Recognition of a Rhizoctonia solani Inhibitor I9 Domain by an Antibody Fv

The site on this inhibitor I9 domain-containing protein from Rhizoctonia solani posed a problem of mixed chemistry. One helical stretch offered mostly small or neutral polar side chains, another was rich in lysine and arginine, and the adjoining loops contained aspartates. A binder had to accommodate all of them while paying the cost of displacing water.

Target sequence: MARPPQATPTNLAAFIPCLSGTGIPNSYLVKLKASANLDQHLVSVQAQYHNDSPPFVLQYKFNPDLINGYSASMGQSVLKRLQKRSDVEAIYQTCK

Starting antibody: VH: EVQLVQSGAEVKKPGASVKVSCKASGYTFIAFDIYWVRQAPGQGLEWIGEIMPENGSTNFNEKFKSRATLTVDTSTSTAYLELSSLRSEDTAVYYCARLASGDYWGQGTLVTVSS VL: DIQMTQSPSSLSASVGDRVTITCKASQNIIDSLAWFQQKPGKAPKGLIRSASTLESGVPSRFSGSGSGTDFTLTISSLQPEDFATYYCQQDYSDPTTFGQGTKVEIK

Structure prediction before any mutation:
């Protein structure tokens, strides 16, 4: 099956908007690269951006057997910072 | 208290390399990215790159990518910038910074490149 | 790269004056803009992040506004310690870039 789109190899993770319906503002699914440590990633991202406006807020972690990633709310500036992280494979806007 | 303390001033000849250290204290070092910025005399600020201490990953301004190396030593909570093939236009004050959950800068390191 | 253009390049003002500095981005950066203050021989100091959010410990006479491409830093009543150079910075796209600076001098 086709894998989710990935950013070009230049360090920028792909952003995939909600294509099948209405996107939920500021709500995203973050897929990490298979080699990335999810818990370690979240320690860093929460520490850095929990005080932003709007804040980074973890919604839930996926079962690692299914997807190495999580659901979170965040603002645009944090979204752009996450896209630049080498441990992030892709970011999807969640749909209603 | 969060502190970033940088190594002292350097005088270099063209073609040499310089390595600037940035020792962090007062916070969980691996949790926060470290930015490197420079300022040539009488000029504005220029971003060099950033490093994620948790895994050593880096992003660079393309202008510096071929000559700059960013590393960390998590056991000493220290970040390093190495800039090679120095030229006179690399004369600047080099800063490290933590710019998330607060605003913290090192005191700056003057690097002078002259023959 | 996203170019950040500040206006004016310098200005002279008196204590108590209202000072306005503008910053224009070459493309839409939404609200990913920060303002920094720098005094001679010192590291920059963050004042505003995300266009309008005051950094901790920054006096309330500083305010930021704008979104998209046009941004403003306002000092409502200039104080002696505010004579400095001010920079805007975008962090929307790599490379992060700074404006050329605005020097605020005593009249």

The structures and binding effects described here were all predicted by computation, not measured. Residues are numbered sequentially along each chain, not by an antibody convention. Each variant was built on and compared with the template, the best design up to that point.

1. Heavy-chain Y35W was paired with light-chain R49S. Tyr35 had hydrogen-bonded to target Arg81, and framework Arg49 to the backbone of target Asn51. The pair was predicted to be tolerated, without gain, and the template stood. Trp35 only grazed Arg81 and Ser49 made no lasting contact, suggesting that neither bond was essential.

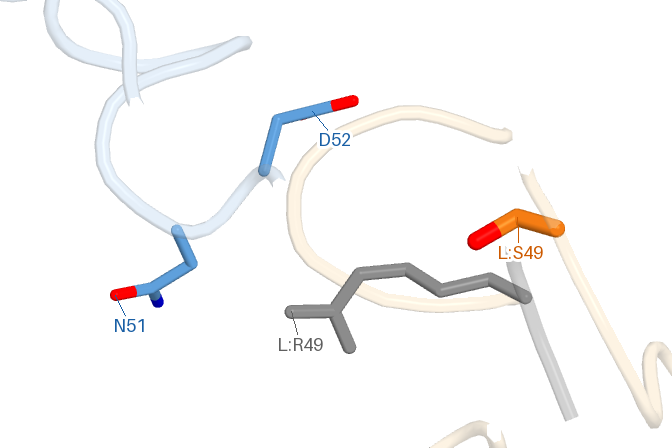
Light-chain R49S near target Asn51 and Asp52, with the old side chain gray, the new one orange and target residues blue. Dashes in these pictures mark polar contacts in a single prediction; the discussion ignores those that don't recur across predictions.

2. Light-chain I30N altered a CDR-L1 residue that lay against target Gln76. The replacement was computed to be favorable and entered the template. Asn30 hardly reached Gln76, while light-chain Arg49 gained contact with target Asp52. An amide may have suited this polar edge better, although the contacts did not clearly explain the gain.

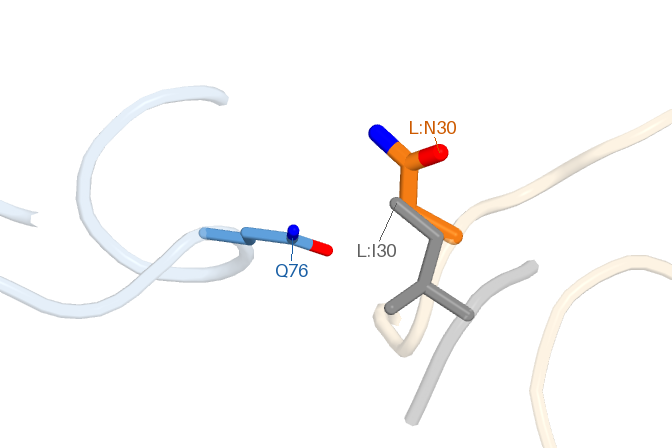
Light-chain I30N beside target Gln76.

3. Light-chain Y92W enlarged a CDR-L3 ring resting on target Lys80. The predicted effect was neutral, and the variant was set aside. Trp92 reached both Gln76 and Lys80, but light-chain Arg49 and Ser50 lost their contacts with target Asp52 and Ser77, perhaps cancelling any benefit.

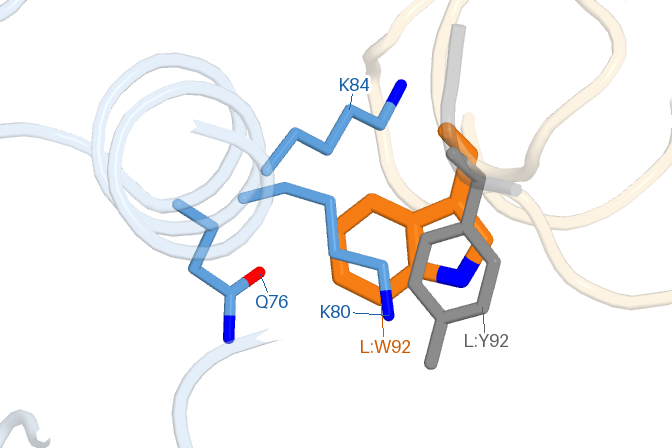
Light-chain Y92W with target Gln76, Lys80 and Lys84.

4. Heavy-chain F32I accompanied light-chain S32D. Phe32, in CDR-H1, had covered target Ala47 and Gln48, whereas Ser32 brushed target Ser77 and Lys80. The variant was predicted to be severely damaging and was dropped. No reliable complex emerged, so loss of the ring could not be distinguished from addition of the charge.

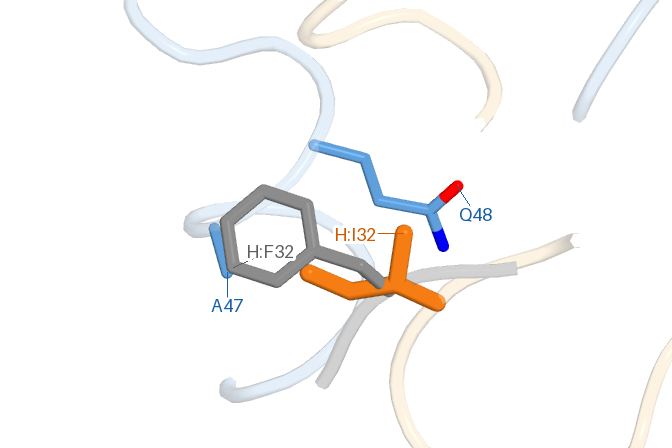
Heavy-chain F32I at target Ala47 and Gln48.

5. Heavy-chain F32R/D33Y changed both the ring on target Ala47 and Gln48 and its neighbor, whose backbone bonded to Gln48. The predicted effect was strongly negative, leaving the template unchanged. The binding geometry became uncertain, possibly because a charged chain and a bulky ring fitted poorly so close to the helix.

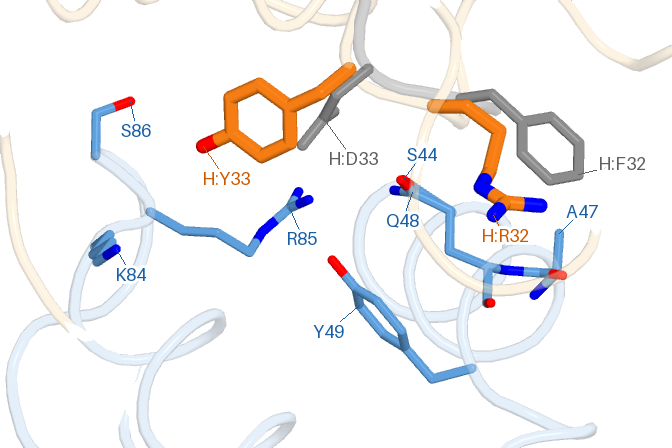
Heavy-chain F32R/D33Y laid onto the template's pose, near target Ala47, Gln48 and Arg85.

6. Heavy-chain E54G removed a CDR-H2 side chain that touched target Gln40, hydrogen-bonded to Ser44 and formed a salt bridge with Arg85, but also lay near Asp87. It was predicted to be tolerated, with no advantage, and was not retained. Gly54 preserved the backbone bond to Gln40. Relief of repulsion from Asp87 may have offset the lost attractions.

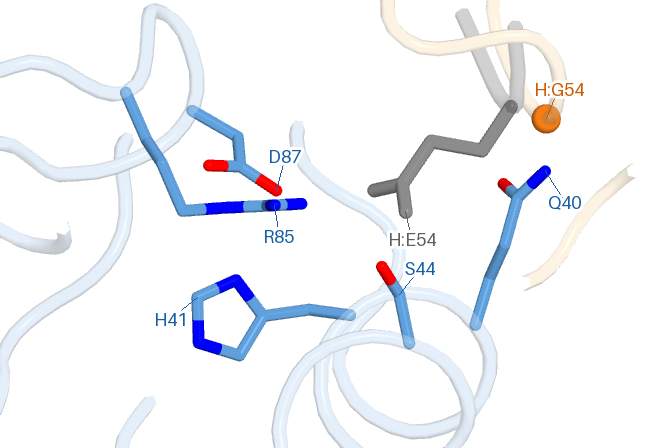
Heavy-chain E54G among target Gln40, Ser44, Arg85 and Asp87.

7. Heavy-chain F32T alone replaced the ring over target Ala47 and Gln48. It was computed to be highly unfavorable and was discarded. No dependable binding mode remained. This isolated position 32 and suggested that its broad aromatic face was needed against the helix, or to shape the loop.

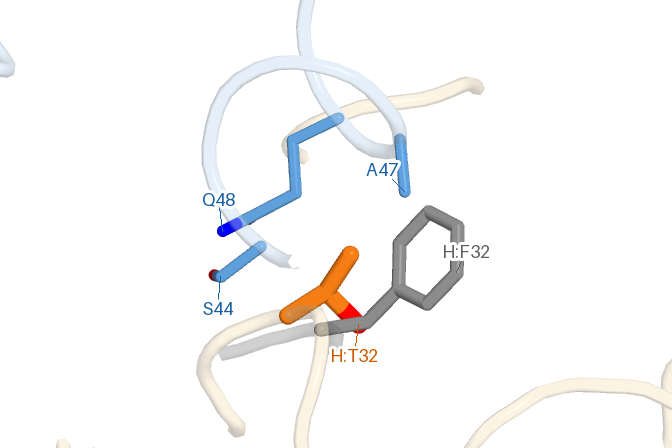
Heavy-chain F32T laid onto the template's pose, with target Ser44, Ala47 and Gln48.

8. Heavy-chain F32T/N55D combined that replacement with one at Asn55, which skirted target Ser86 and Asp87. Heavy damage was again predicted, and the template stayed. The complex could not be modelled with confidence. F32T had sufficed for this, so little was learned about Asp55.

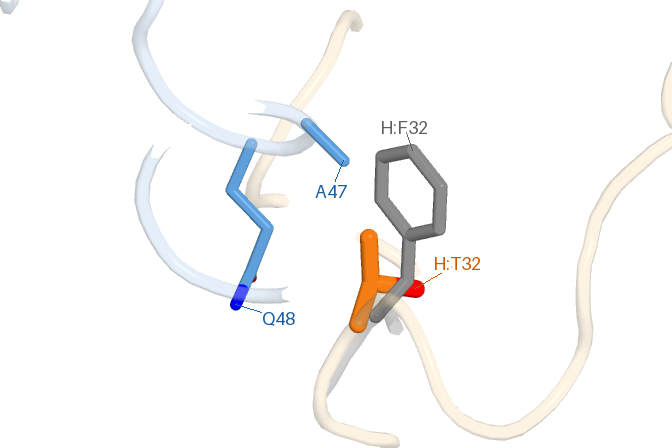
Heavy-chain F32T near target Ala47 and Gln48, laid onto the template's pose.

9. Light-chain T53N/S93P changed residues in marginal contact with target Ser53 and Lys84, respectively. The pair was computed to be unfavorable and was not kept. Asn53 remained marginal and Pro93 made no stable contact. Some interactions appeared elsewhere, while others vanished, including the bond from heavy-chain Glu54 to target Ser44. Proline may have distorted CDR-L3, but the cause was unresolved.

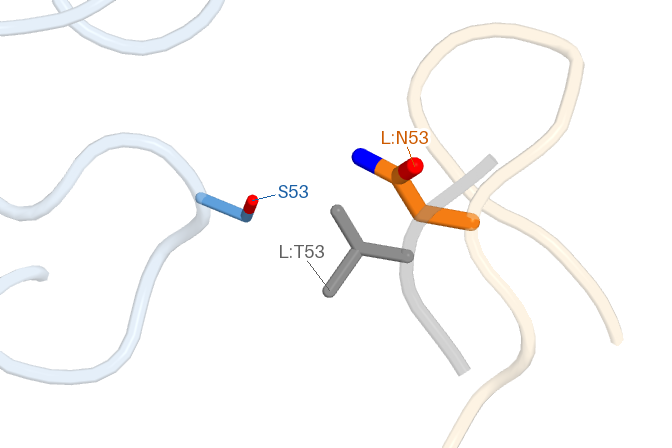
Light-chain T53N next to target Ser53.

10. Light-chain S32V/D94E involved the serine at the fringe of target Ser77 and Lys80 and an aspartate salt-bridged to target Lys84. The predicted effect was positive, and both replacements joined the template. Val32 packed against target Gln76 and Ser77, and light-chain Asn30 gained a hydrogen bond to Gln76. Glu94 still touched Lys84, without the salt bridge. Closer CDR-L1 packing was a plausible cause, though neither replacement was tested alone.

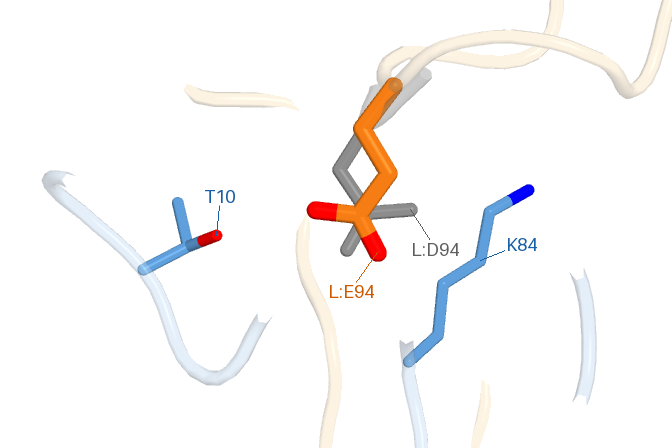
Light-chain D94E with target Thr10 and Lys84.

11. Heavy-chain M52E put a carboxylate in place of the CDR-H2 methionine lying along target Arg85. The predicted effect was negative, so methionine remained. Glu52 kept that contact and hydrogen-bonded to target Ser86, but formed no salt bridge. The new bonds probably did not repay the cost of desolvating the charge.

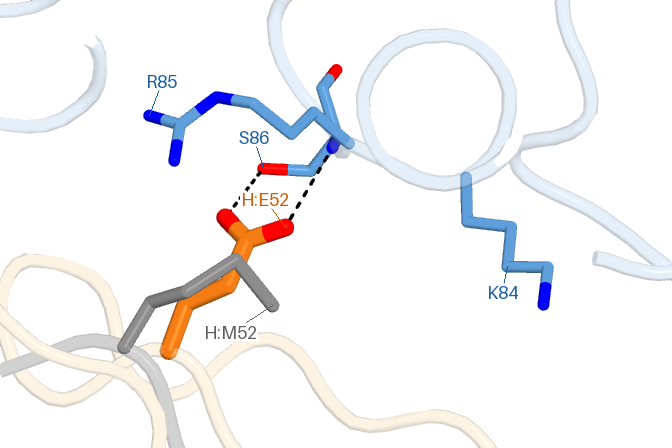
Heavy-chain M52E beside target Lys84, Arg85 and Ser86.

12. Light-chain D91N/E94R altered two acidic residues of CDR-L3. Asp91 had formed salt bridges with target Arg81 and Lys84, and Glu94 had rested on Lys84. The variant was computed to be very unfavorable and was abandoned. It yielded no credible complex, presumably because a loop turned from negative to positive no longer complemented the basic helix. The separate contributions were unknown.

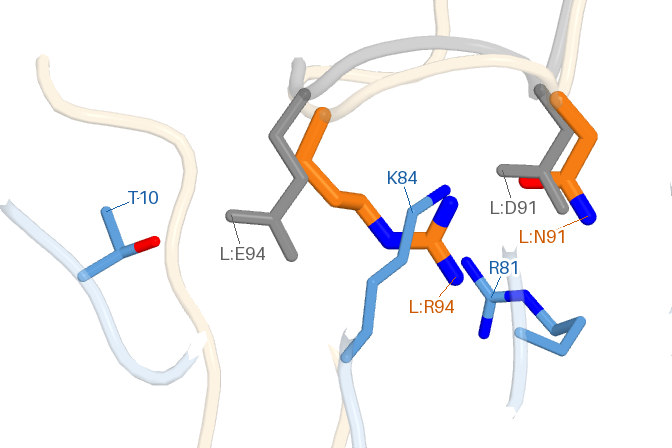
Light-chain D91N/E94R laid onto the template's pose, with target Thr10, Arg81 and Lys84.

13. Heavy-chain Y35F was combined with light-chain Y92N. Tyr35 had both packed against and hydrogen-bonded to target Arg81, and Tyr92 had leaned on target Lys80. No appreciable effect was predicted, and the tyrosines stayed. Both new residues maintained the packing, implying that neither the hydroxyl at 35 nor the ring at 92 was indispensable.

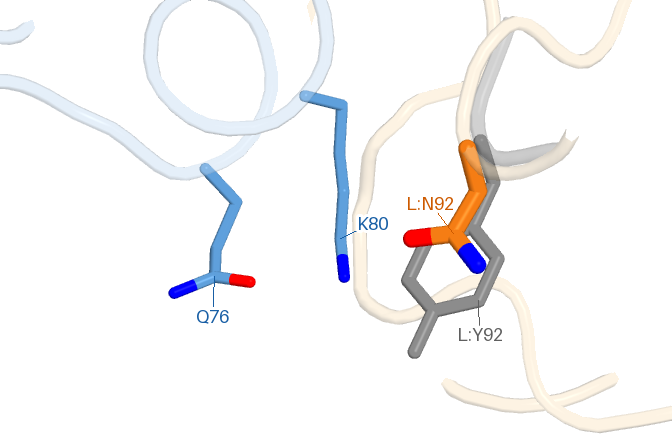
Light-chain Y92N near target Gln76 and Lys80.

14. Heavy-chain A100S came with light-chain D31Q. Ala100, in CDR-H3, had abutted target Gln48, while Asp31 scarcely met target Gln76. The combination was computed to be neutral and was not adopted. Ser100 added a hydrogen bond to Gln48, Gln31 stayed peripheral, and light-chain Asn30 lost its packing on Gln76. Small gains and losses may have balanced.

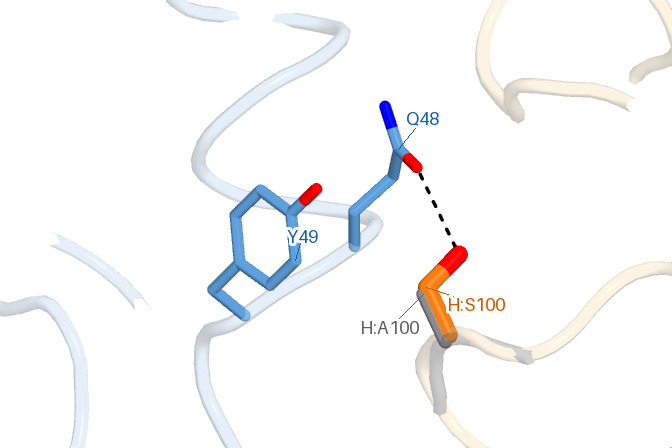
Heavy-chain A100S with target Gln48 and Tyr49.

15. Heavy-chain A31P was joined by light-chain T96L. The Ala31 backbone had hydrogen-bonded to target Ser44 and Gln48, while Thr96 had no persistent target contact. This variant was predicted to be advantageous and became the template. Pro31 kept the bonds and added packing against Ser44, and Leu96 lightly touched target Arg81 and Lys84. A stiffer CDR-H1, better filling near the basic helix, or both could have been responsible.

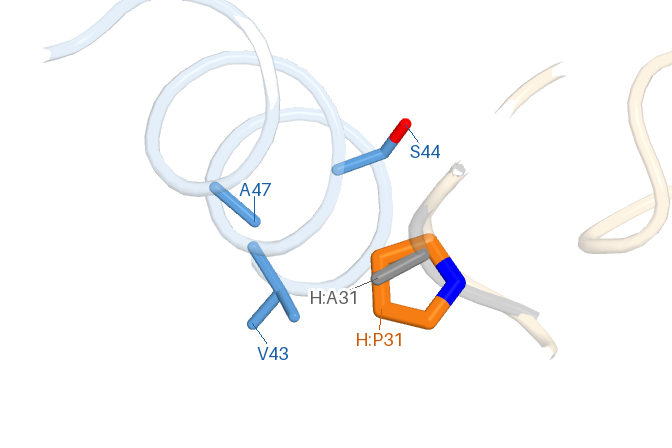
Heavy-chain A31P against target Val43, Ser44 and Ala47.

16. Heavy-chain A100S was made by itself, again at the alanine touching target Gln48. It was predicted to be tolerated but no better, and alanine was kept. The hydrogen bond to Gln48 reappeared, perhaps merely substituting for one with water.

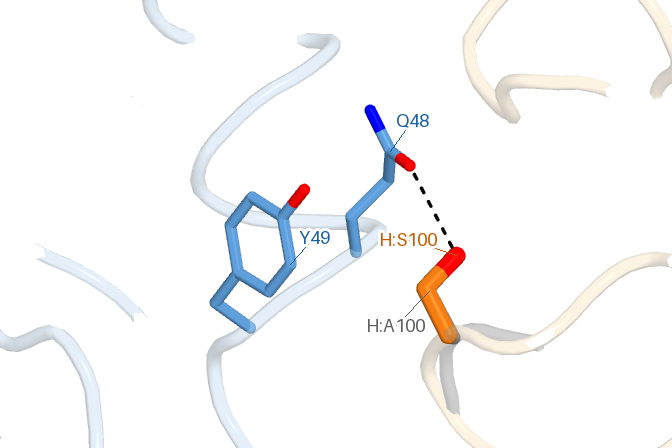
Heavy-chain A100S beside target Gln48 and Tyr49.

17. Heavy-chain M52E/D103S replaced the methionine on target Arg85 and an aspartate with no regular target contact. The predicted effect was sharply negative, and the template held. Glu52 only skimmed target Lys84, Arg85 and Ser86, and Ser103 remained out of contact. Lost packing was a likely contributor, though an indirect effect of D103S was possible.

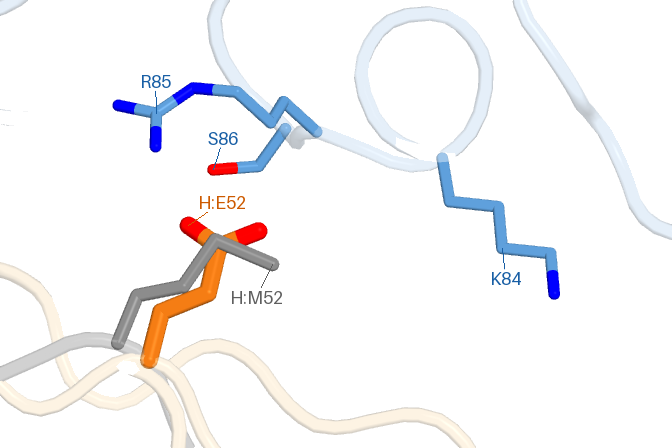
Heavy-chain M52E near target Lys84, Arg85 and Ser86.

18. Heavy-chain M52E was tested alone on this template, where Met52 still lay along target Arg85. It was computed to be strongly unfavorable and was not carried forward. Glu52 bonded to target Ser86 but lost the Arg85 packing and approached the like charge of Asp87. All the Glu52 variants were consistent with a preference for an uncharged, nonpolar side chain here.

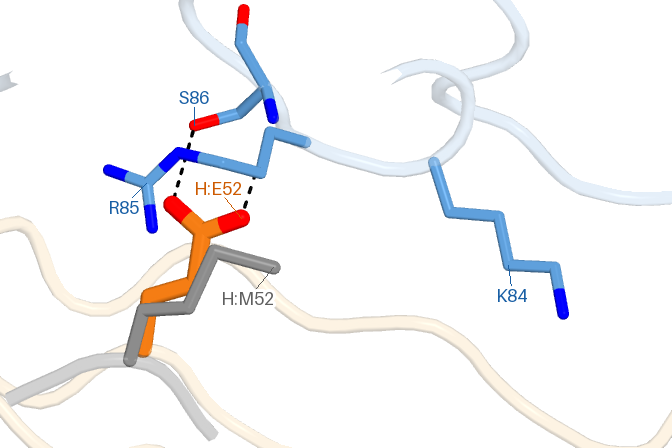
Heavy-chain M52E with target Lys84, Arg85 and Ser86.

The best design was variant 15, carrying heavy-chain A31P and light-chain I30N/S32V/D94E/T96L. It had a confidently modelled interface and was predicted to bind far better than the starting antibody.

Final sequence: VH: EVQLVQSGAEVKKPGASVKVSCKASGYTFIPFDIYWVRQAPGQGLEWIGEIMPENGSTNFNEKFKSRATLTVDTSTSTAYLELSSLRSEDTAVYYCARLASGDYWGQGTLVTVSS VL: DIQMTQSPSSLSASVGDRVTITCKASQNINDVLAWFQQKPGKAPKGLIRSASTLESGVPSRFSGSGSGTDFTLTISSLQPEDFATYYCQQDYSEPLTFGQGTKVEIK

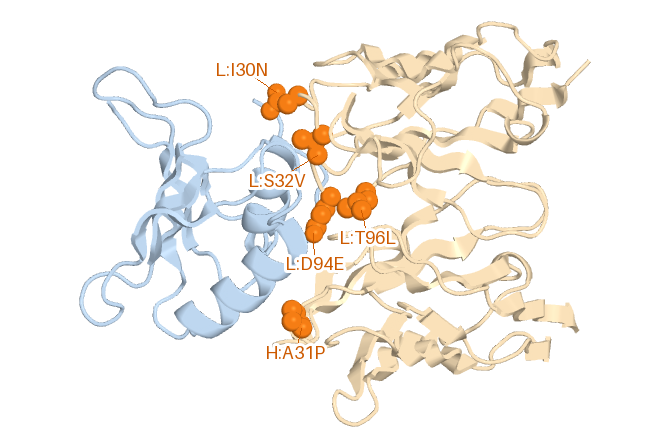
The final complex, with the target pale blue, the antibody pale orange and side chains that differ from the start as orange spheres.

Against this target, the predictions favored an aromatic face at heavy-chain 32 over target Ala47 and Gln48, flanked by backbone hydrogen bonds from heavy-chain 31, 33 and 101. They favored acidic partners for target Arg81 and Lys84, supplied by light-chain Asp91 and the untested heavy-chain Glu50, but nonpolar heavy-chain Met52 along target Arg85. Near target Gln76 and Ser77, an amide at light-chain 30 was preferred. Light-chain Val32 with Glu94, and heavy-chain Pro31 with light-chain Leu96, were favored as pairs. Heavy-chain 35, 54 and 100 and light-chain 92 accepted the alternatives tried. The changes to avoid, by these predictions, were removing the ring at heavy-chain 32, placing a carboxylate at heavy-chain 52, reversing the charge of CDR-L3, and combining light-chain T53N with S93P.